Scientist: How does a nanobody hold a surface where exposed hydrophobic side chains lie beside acidic ones? It has to cover the first kind without stranding the charges of the second. The target is a bacterial polymerase beta nucleotidyltransferase domain-containing protein.

Target sequence: MAAETVLDQAPTRDLVLPQLRAVLPRILAGRPVLAAYLYGSVAEGYARPDSDVDVALVLTADHGLSPYQRMLMELGIAAEIEDDCGLREVDVRSIDDAPLMAQGMVITEGLLLYQRDEIARADYEILTRKRYFDFQPVARMMRDAYFKHMGRVPV

Starting nanobody: QVQLQESGGGLVQAGGSLRVSCAASGRDFSAYRMAWFRQAPGKEREFLAAMLSEGTGYYGDSVRGRFTISRDYAKNSVDLQLDGLRPEDTAVYYCAARPRRLRGRGLGGFEYWGQGTQVTVSS

Computed backbone of the complex, before any changes:
Amino acid sequence: MAAETVLDQAPTRDLVLPQLRAVLPRILAGRPVLAAYLYGSVAEGYARPDSDVDVALVLTADHGLSPYQRMLMELGIAAEIEDDCGLREVDVRSIDDAPLMAQGMVITEGLLLYQRDEIARADYEILTRKRYFDFQPVARMMRDAYFKHMGRVPV
Amino acid sequence: QVQLQESGGGLVQAGGSLRVSCAASGRDFSAYRMAWFRQAPGKEREFLAAMLSEGTGYYGDSVRGRFTISRDYAKNSVDLQLDGLRPEDTAVYYCAARPRRLRGRGLGGFEYWGQGTQVTVSS
């Protein structure tokens, strides 16, 4: 029987990160998850006692899940994490169709918890990072200035 | 075990707004994952939204951007704000719950259901 723990203290990064890394390979086995990241206030070091533990999932491209099936999977993963780690409130959310800014922030500011395949995860991050920084005003301004003299429009 | 009571349904004109609420009898909402569904006559029950955390929800594609799920601590309810209503949103709206802590692996869907509240959108 898994121990049930109610955390009155903050779910700090140093407490949560090793627990998540330990349980996620088993929990995510057999599910179409390419990678998982810790993000939000816990990952940034600002957790409060009432903070959620936020976990982002990157799904495989061919996952085949309907929105409802995806939601049930995410709720099930959250419940397994809460049970196995004794955490009060875990939020699990796939980010594949989230706004690019959200995806970019997760992979740049979050902490890697799990990867199914290092090469595939790295490819996802490289592509997403490129898109994310192309969107950034500073990066776009610099690229626009460079390409203006060459007659190309950055995309 | 948990009994759910929806309220806030009614008649509204297209483009209008309505707020439906779900209260649980004698049970702490923190023990459950709460969701909203709807069912129009002759159609299958459709998932609308599930409460994830404070201010955050999971939404079905047909209602993303128009409906907002939230928790109202003053009323001890989980609410669904319905904005930009259309005649095709006419349905019975159901609140549902599943235990937050699942024994073993997370399985199946939602097991506790309210009786529903009718929302009718006139053109």
């Amino acid at each position: 029987m898994a121990a049930e723990t109610v955390l009155d203290q903050a779910p700090t990064r140093d407490l949560v990160l090793p627990q998540l890394r330990a349980v996620l390979p088993r929990i995510l086995a057999g599910r179409p998850v390419l990678a998982a990241y810790l993000y939000g206030s816990v990952a940034e070091g600002y957790a409060r006692p009432d903070s959620d533990v936020d976990v982002a999932l990157v799904l495989t491209a061919d996952h085949g899940l309907s929105p409802y099936q995806r939601m049930l999977m995410e709720l099930g993963i959250a419940a397994e994490i809460e049970d196995d780690c004794g955490l009060r409130e875990v939020d699990v959310r796939s980010i594949d169709d989230a706004p690019l800014m959200a995806q970019g922030m997760v992979i740049t500011e979050g902490l890697l918890l799990y990867q199914r395949d290092e090469i595939a995860r790295a490819d996802y991050e490289i592509l997403t990072r490129k898109r994310y920084f192309d969107f950034q005003p500073v990066a776009r301004m610099m690229r626009d200035a460079y390409f203006k003299h060459m007659g190309r429009v950055p995309v | 075990q948990v009994q759910l009571q929806e309220s806030g349904g009614g008649l509204v004109q297209a483009g209008g707004s309505l707020r439906v609420s779900c209260a649980a009898s004698g049970r702490d909402f923190s023990a459950y994952r709460m969701a909203w569904f709807r069912q129009a006559p002759g159609k299958e029950r459709e998932f609308l939204a599930a409460m994830l955390s404070e201010g955050t929800g999971y939404y079905g594609d047909s209602v993303r951007g128009r409906f907002t799920i939230s928790r109202d601590y003053a009323k001890n309810s989980v609410d669904l704000q319905l904005d930009g209503l259309r005649p095709e949103d006419t349905a019975v709206y159901y609140c549902a719950a599943r235990p937050r802590r699942l024994r073993g692996r997370g399985l199946g869907g939602f097991e506790y259901w309210g009786q529903g509240t009718q929302v009718t959108v006139s053109s």

Colleague: Every structure and outcome here is computed, not measured. Numbering runs sequentially along each chain, without an antibody scheme.

Scientist: In the binder's CDR2, Leu52 only grazes target Leu75, Glu89, Asp91 and Arg93. What does Leu52→Arg do?

Colleague: It gives a far poorer predicted binder, with no reliable pose. Despite the nearby acids, a long cation may be hard to fit beside target Leu75 and Arg93.

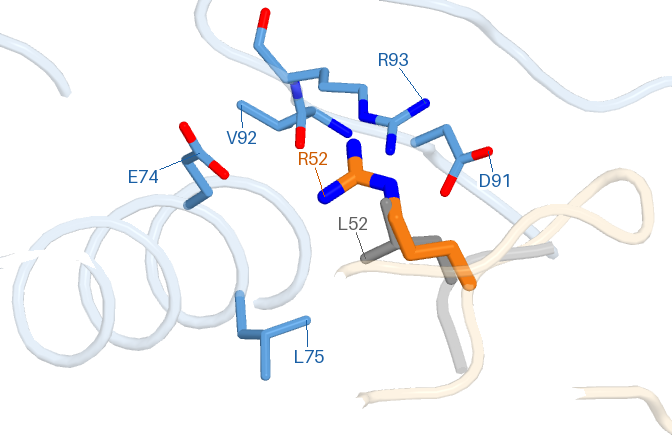
Leu52→Arg laid onto the earlier pose, with the old side chain gray, the new one orange, and target residues including Leu75, Asp91 and Arg93 blue. Here and below, any dashes link polar atoms that lie close in one sampled model; the text follows the consensus of the predictions, so the two can differ.

Scientist: Arg100 in CDR3 forms salt bridges with target Glu82 and Glu89 and hydrogen-bonds to the Arg88 backbone. How about Arg100→His?

Colleague: That is predicted to be very harmful, and the binder's placement becomes uncertain. Histidine is shorter and mostly neutral, so it probably cannot maintain those bridges.

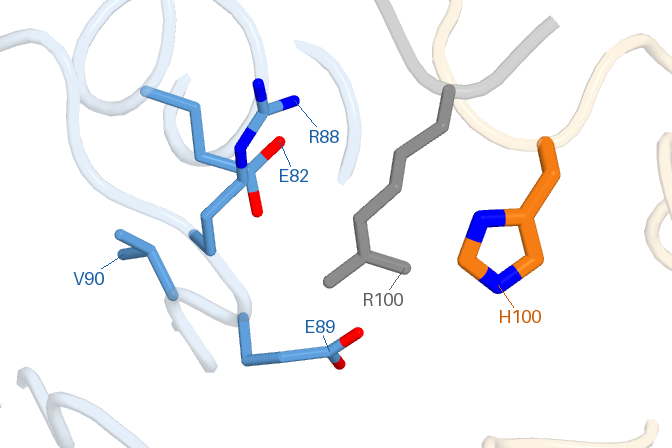
Arg100→His with target Glu82, Arg88, Glu89 and Val90.

Scientist: Tyr58 in CDR2 hydrogen-bonds to target Arg70 and lies against Met71 and Glu74. What comes of Tyr58→Trp?

Colleague: A much poorer predicted binder, with no dependable model of the complex. The larger ring may not fit, and it lacks the hydroxyl.

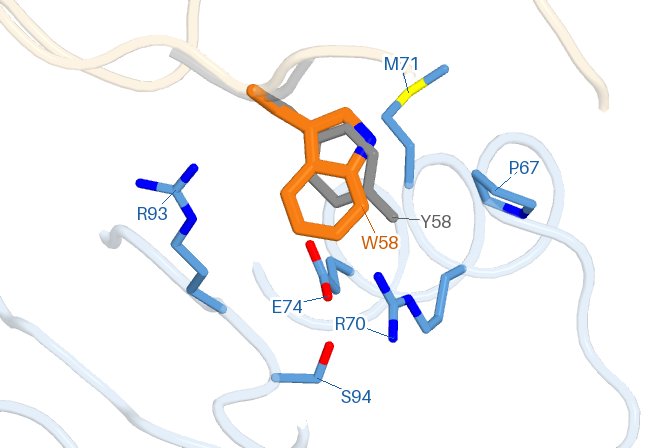
Tyr58→Trp with target residues including Arg70, Met71 and Glu74.

Scientist: Arg105 in CDR3 pairs with target Glu80 but sits near the like charge of Arg31. And Arg105→Phe?

Colleague: It is predicted to be very harmful, leaving no trustworthy pose. The salt bridge may be worth more than relief from the repulsion.

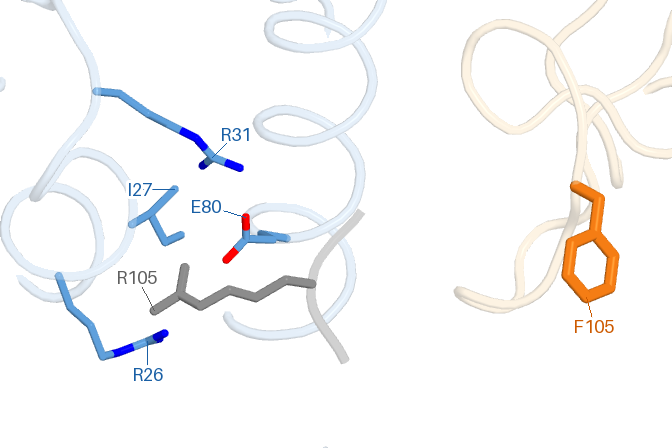
Arg105→Phe laid onto the earlier pose, with target Arg26, Ile27, Arg31 and Glu80.

Scientist: Its neighbour Gly104 just brushes target Glu80. What happens with Gly104→Tyr?

Colleague: This variant is a far poorer predicted binder and cannot be placed with confidence. Perhaps the loop needs a backbone shape that glycine adopts easily.

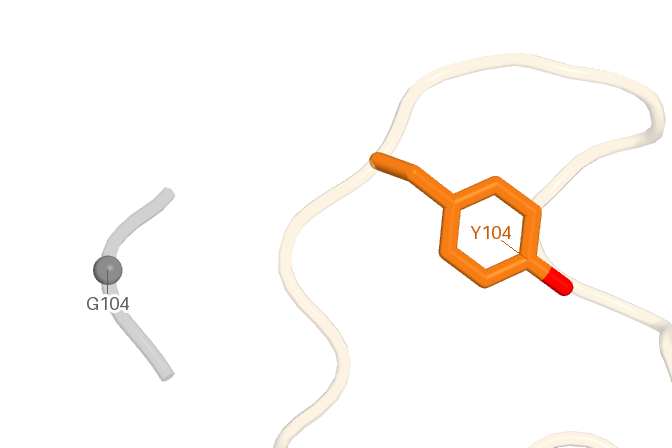
Gly104→Tyr laid onto the earlier pose, with no target residue close enough to draw.

Scientist: Back at binder Arg100, which bridges to target Glu82 and Glu89, what about Arg100→Leu?

Colleague: It is predicted to be very harmful, with the pose unresolved. Both leucine and histidine fare badly, suggesting that the starting design depends on arginine's charge and reach.

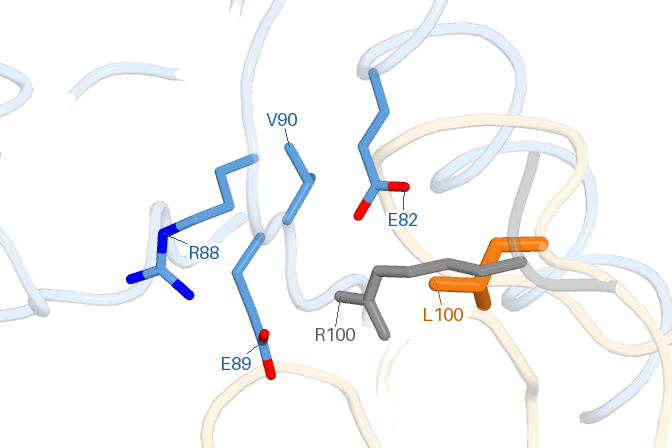
Arg100→Leu laid onto the earlier pose, with target Glu82, Arg88, Glu89 and Val90.

Scientist: Arg101 in CDR3 makes a salt bridge with target Asp83. How does Arg101→Gly fare?

Colleague: It is a much poorer predicted binder, and no convincing complex emerges. Glycine removes the charge and may also loosen the loop.

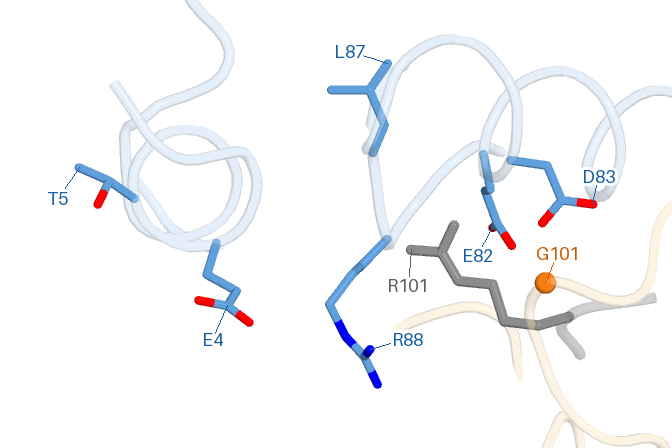
Arg101→Gly with target residues including Glu82 and Asp83.

Scientist: The backbone of Gly57 in CDR2 hydrogen-bonds to target Arg93. What does Gly57→Thr do?

Colleague: It is predicted to be helpful, and this becomes the best design so far. Thr57 makes no lasting target contact, but the pose shifts: binder Leu52 meets target Met71, and binder Asp61 meets target Pro67. Binder Ser53 loses its hydrogen bonds to target Asp52 and Asp91, and binder Arg100 its bridge to Glu82. Threonine may act indirectly, by restricting the loop's shape.

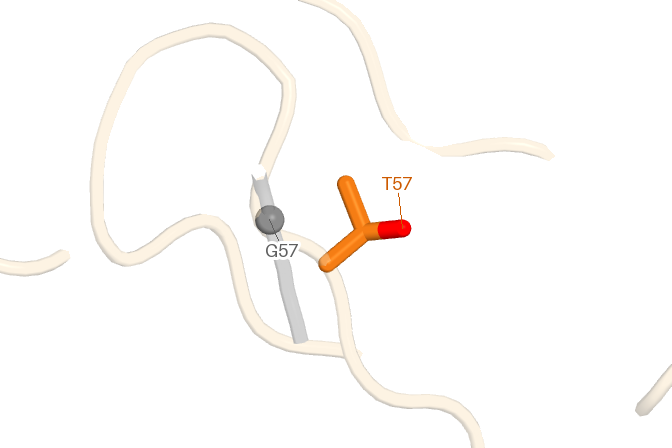
Gly57→Thr, with no target residue close enough to draw.

Scientist: With Thr57 carried forward, Glu54 in CDR2 has no consistent target partner. And Glu54→Asp?

Colleague: That is a far poorer predicted binder, lacking a reliable pose. The charge is unchanged, and the contacts do not explain the loss.

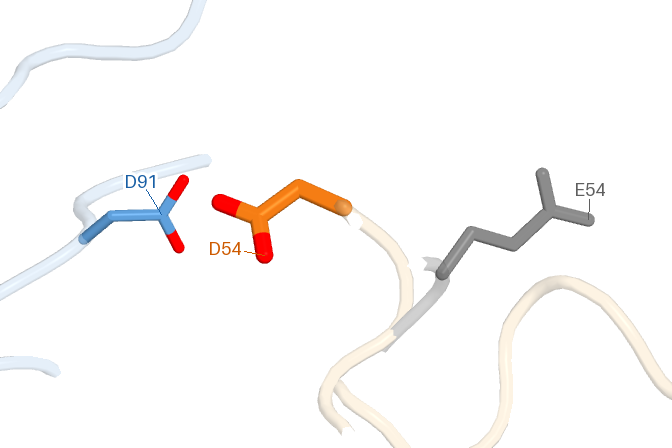
Glu54→Asp with target Asp91.

Scientist: Arg33 in CDR1 now rests against target Leu75. What comes of Arg33→Val?

Colleague: A better predicted binder, so Val33 joins Thr57 in the best design so far. Valine only skims target Met71 and Leu75, but binder Arg101 gains packing and a salt bridge with target Glu82. Meanwhile, binder Phe47 and Arg98 leave target Met71 and Leu75 respectively, and binder Glu54 nears the like charge of target Asp91. Removing a bulky cation may let Arg101 settle against the acids.

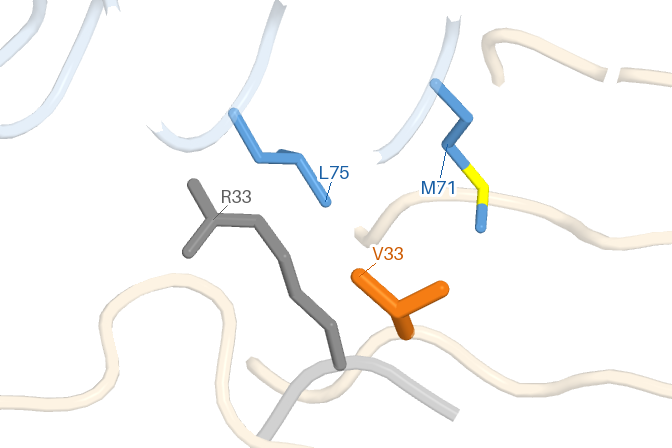
Arg33→Val with target Met71 and Leu75.

Scientist: In that design, Phe110 of CDR3 lies against target Tyr68 and Met71. How about Phe110→Val?

Colleague: It is predicted to be very harmful. The pose shifts, with Val110 touching target Met141 and making a backbone hydrogen bond to Asp144, while binder Tyr58 loses its packing against target Arg70. Valine is probably too small to cover the original patch.

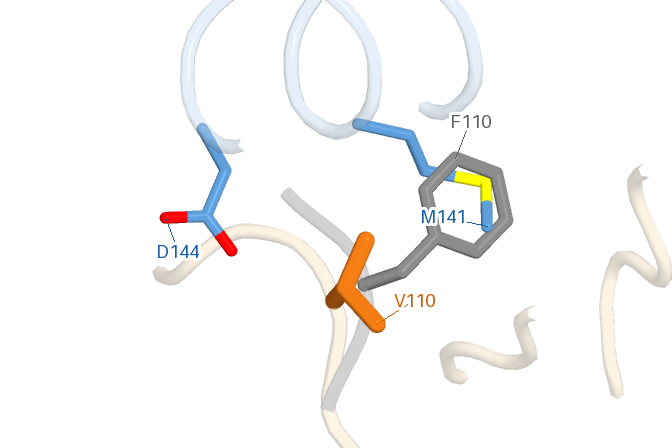
Phe110→Val with the old binder laid onto the new pose, beside target Met141 and Asp144.

Scientist: Tyr59 in CDR2 has only glancing contact with target Pro67. What does Tyr59→Thr do?

Colleague: It is predicted to be harmless but no better, so Tyr59 stays. Threonine brushes Pro67 just as lightly, suggesting that the ring adds little to the interface.

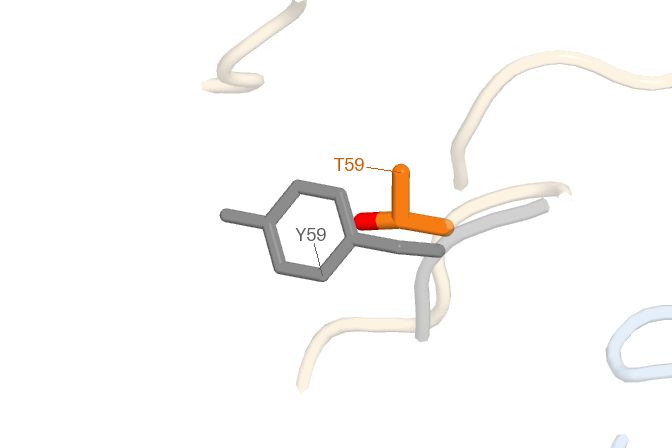
Tyr59→Thr, with no target residue close enough to draw.

Scientist: Binder Leu52 now nestles against target Met71 and Leu75. What happens with Leu52→Tyr?

Colleague: The variant is a poorer predicted binder. Tyrosine keeps those partners, but binder Tyr58 no longer rests on target Arg70. Together with the earlier arginine result, this suggests a preference for a compact hydrophobic side chain.

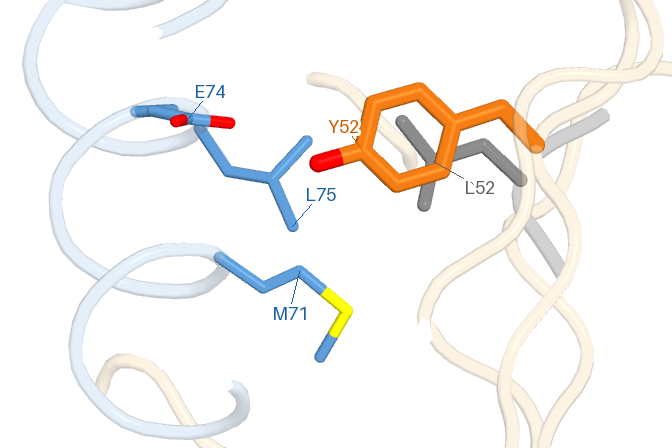
Leu52→Tyr with target Met71, Glu74 and Leu75.

Scientist: Arg103 in CDR3 makes no persistent contact with the target. How does Arg103→Tyr fare?

Colleague: It is predicted to be very harmful. Tyr103 meets target Ala79, and binder Arg100 gains a hydrogen bond to the backbone of target Val90, so the contacts leave the result unexplained. Losing positive charge near an acidic surface is one possibility.

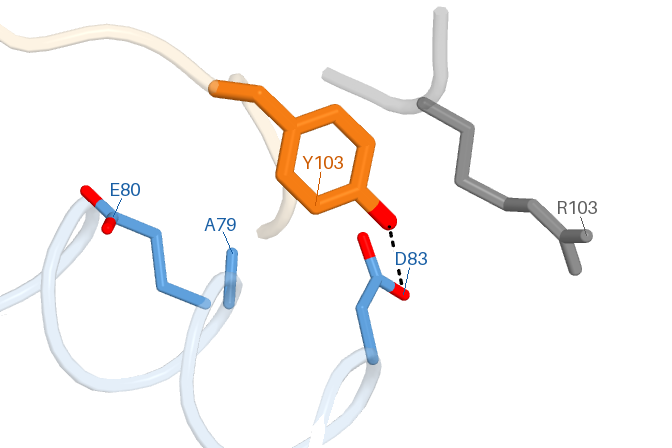
Arg103→Tyr with the old binder laid onto the new pose, beside target Ala79, Glu80 and Asp83.

Scientist: Binder Tyr58 now lies across target Arg70, Met71 and Glu74, hydrogen-bonding to Glu74. What about Tyr58→Arg?

Colleague: That is a poorer predicted binder. In a different pose, Arg58 contacts target Met71, Glu74, Leu75 and Arg93, forming a salt bridge with Glu74 and a hydrogen bond to the Val92 backbone. Losing the ring and approaching the positive Arg93 may outweigh these gains.

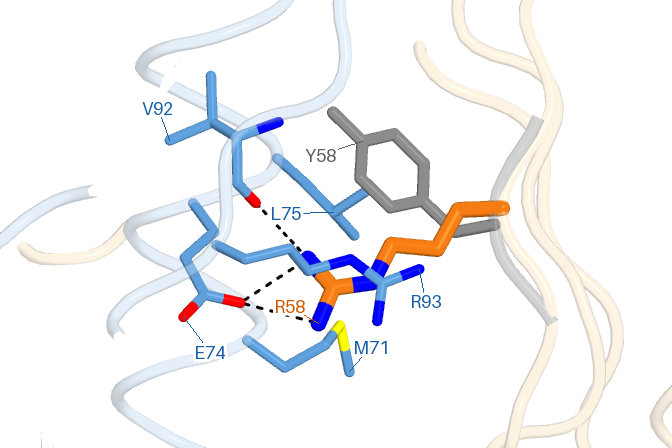
Tyr58→Arg with the old binder laid onto the new pose, beside target residues including Glu74, Val92 and Arg93.

Scientist: And Tyr58→His, starting from the same contacts with target Arg70, Met71 and Glu74?

Colleague: It is predicted to be very harmful. The pose shifts and His58 retains only Met71, although binder Glu54 moves clear of target Asp91. Since tryptophan and arginine also fall short, tyrosine's particular combination of ring size and hydroxyl seems to matter.

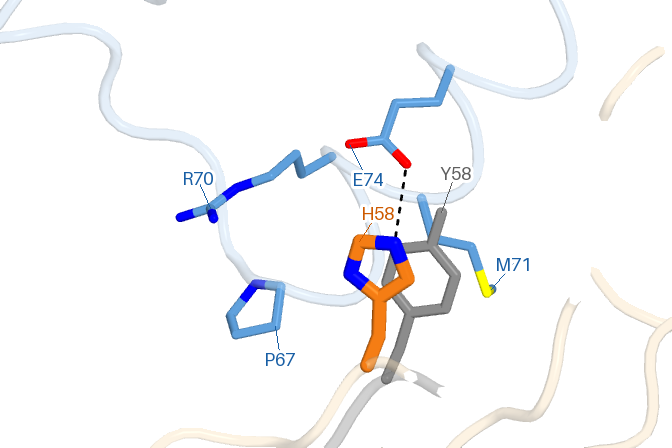
Tyr58→His with target Pro67, Arg70, Met71 and Glu74.

Scientist: Which design comes out best overall?

Colleague: Gly57→Thr + Arg33→Val, a far better predicted binder than the start, with a confidently modelled interface.

Its sequence: QVQLQESGGGLVQAGGSLRVSCAASGRDFSAYVMAWFRQAPGKEREFLAAMLSEGTTYYGDSVRGRFTISRDYAKNSVDLQLDGLRPEDTAVYYCAARPRRLRGRGLGGFEYWGQGTQVTVSS

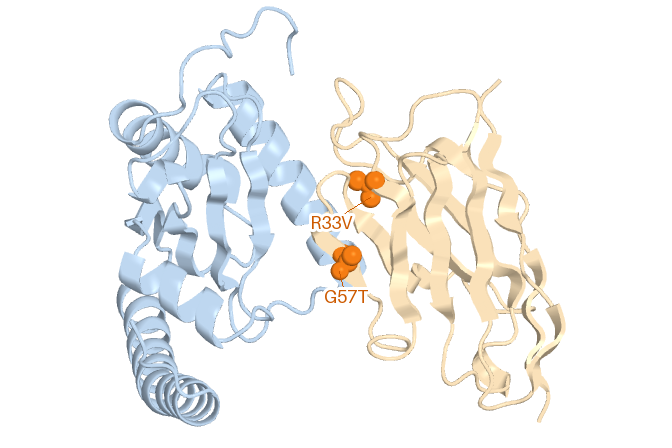
The final complex, with the target pale blue, the binder pale orange, and the side chains from Gly57→Thr + Arg33→Val as orange spheres.

Scientist: So what does this target want from a binder?

Colleague: The predictions favor hydrophobic cover for its helical patch. Framework Phe37 and Phe47 meet target Tyr68, binder Phe110 spans Tyr68 and Met71, and binder Ala50 and Leu52 cover Met71, with Leu52 reaching Leu75. Position 110 appears to need a large ring, and 52 a moderate aliphatic side chain. At 58 they favor tyrosine, which combines packing with a hydrogen bond to target Glu74.

For the acidic stretch, they favor a positive CDR3, with Arg101 pairing with target Glu82 and Asp83. Valine at binder position 33 and threonine at 57 seem to help indirectly, by changing how other residues sit.

They argue against replacing binder arginines 100, 101, 103 or 105, enlarging Leu52 or shrinking Phe110. Nor is sparse contact a guarantee that a position is free to change: binder Tyr59 tolerates threonine, but the predictions favor keeping Glu54 and Gly104.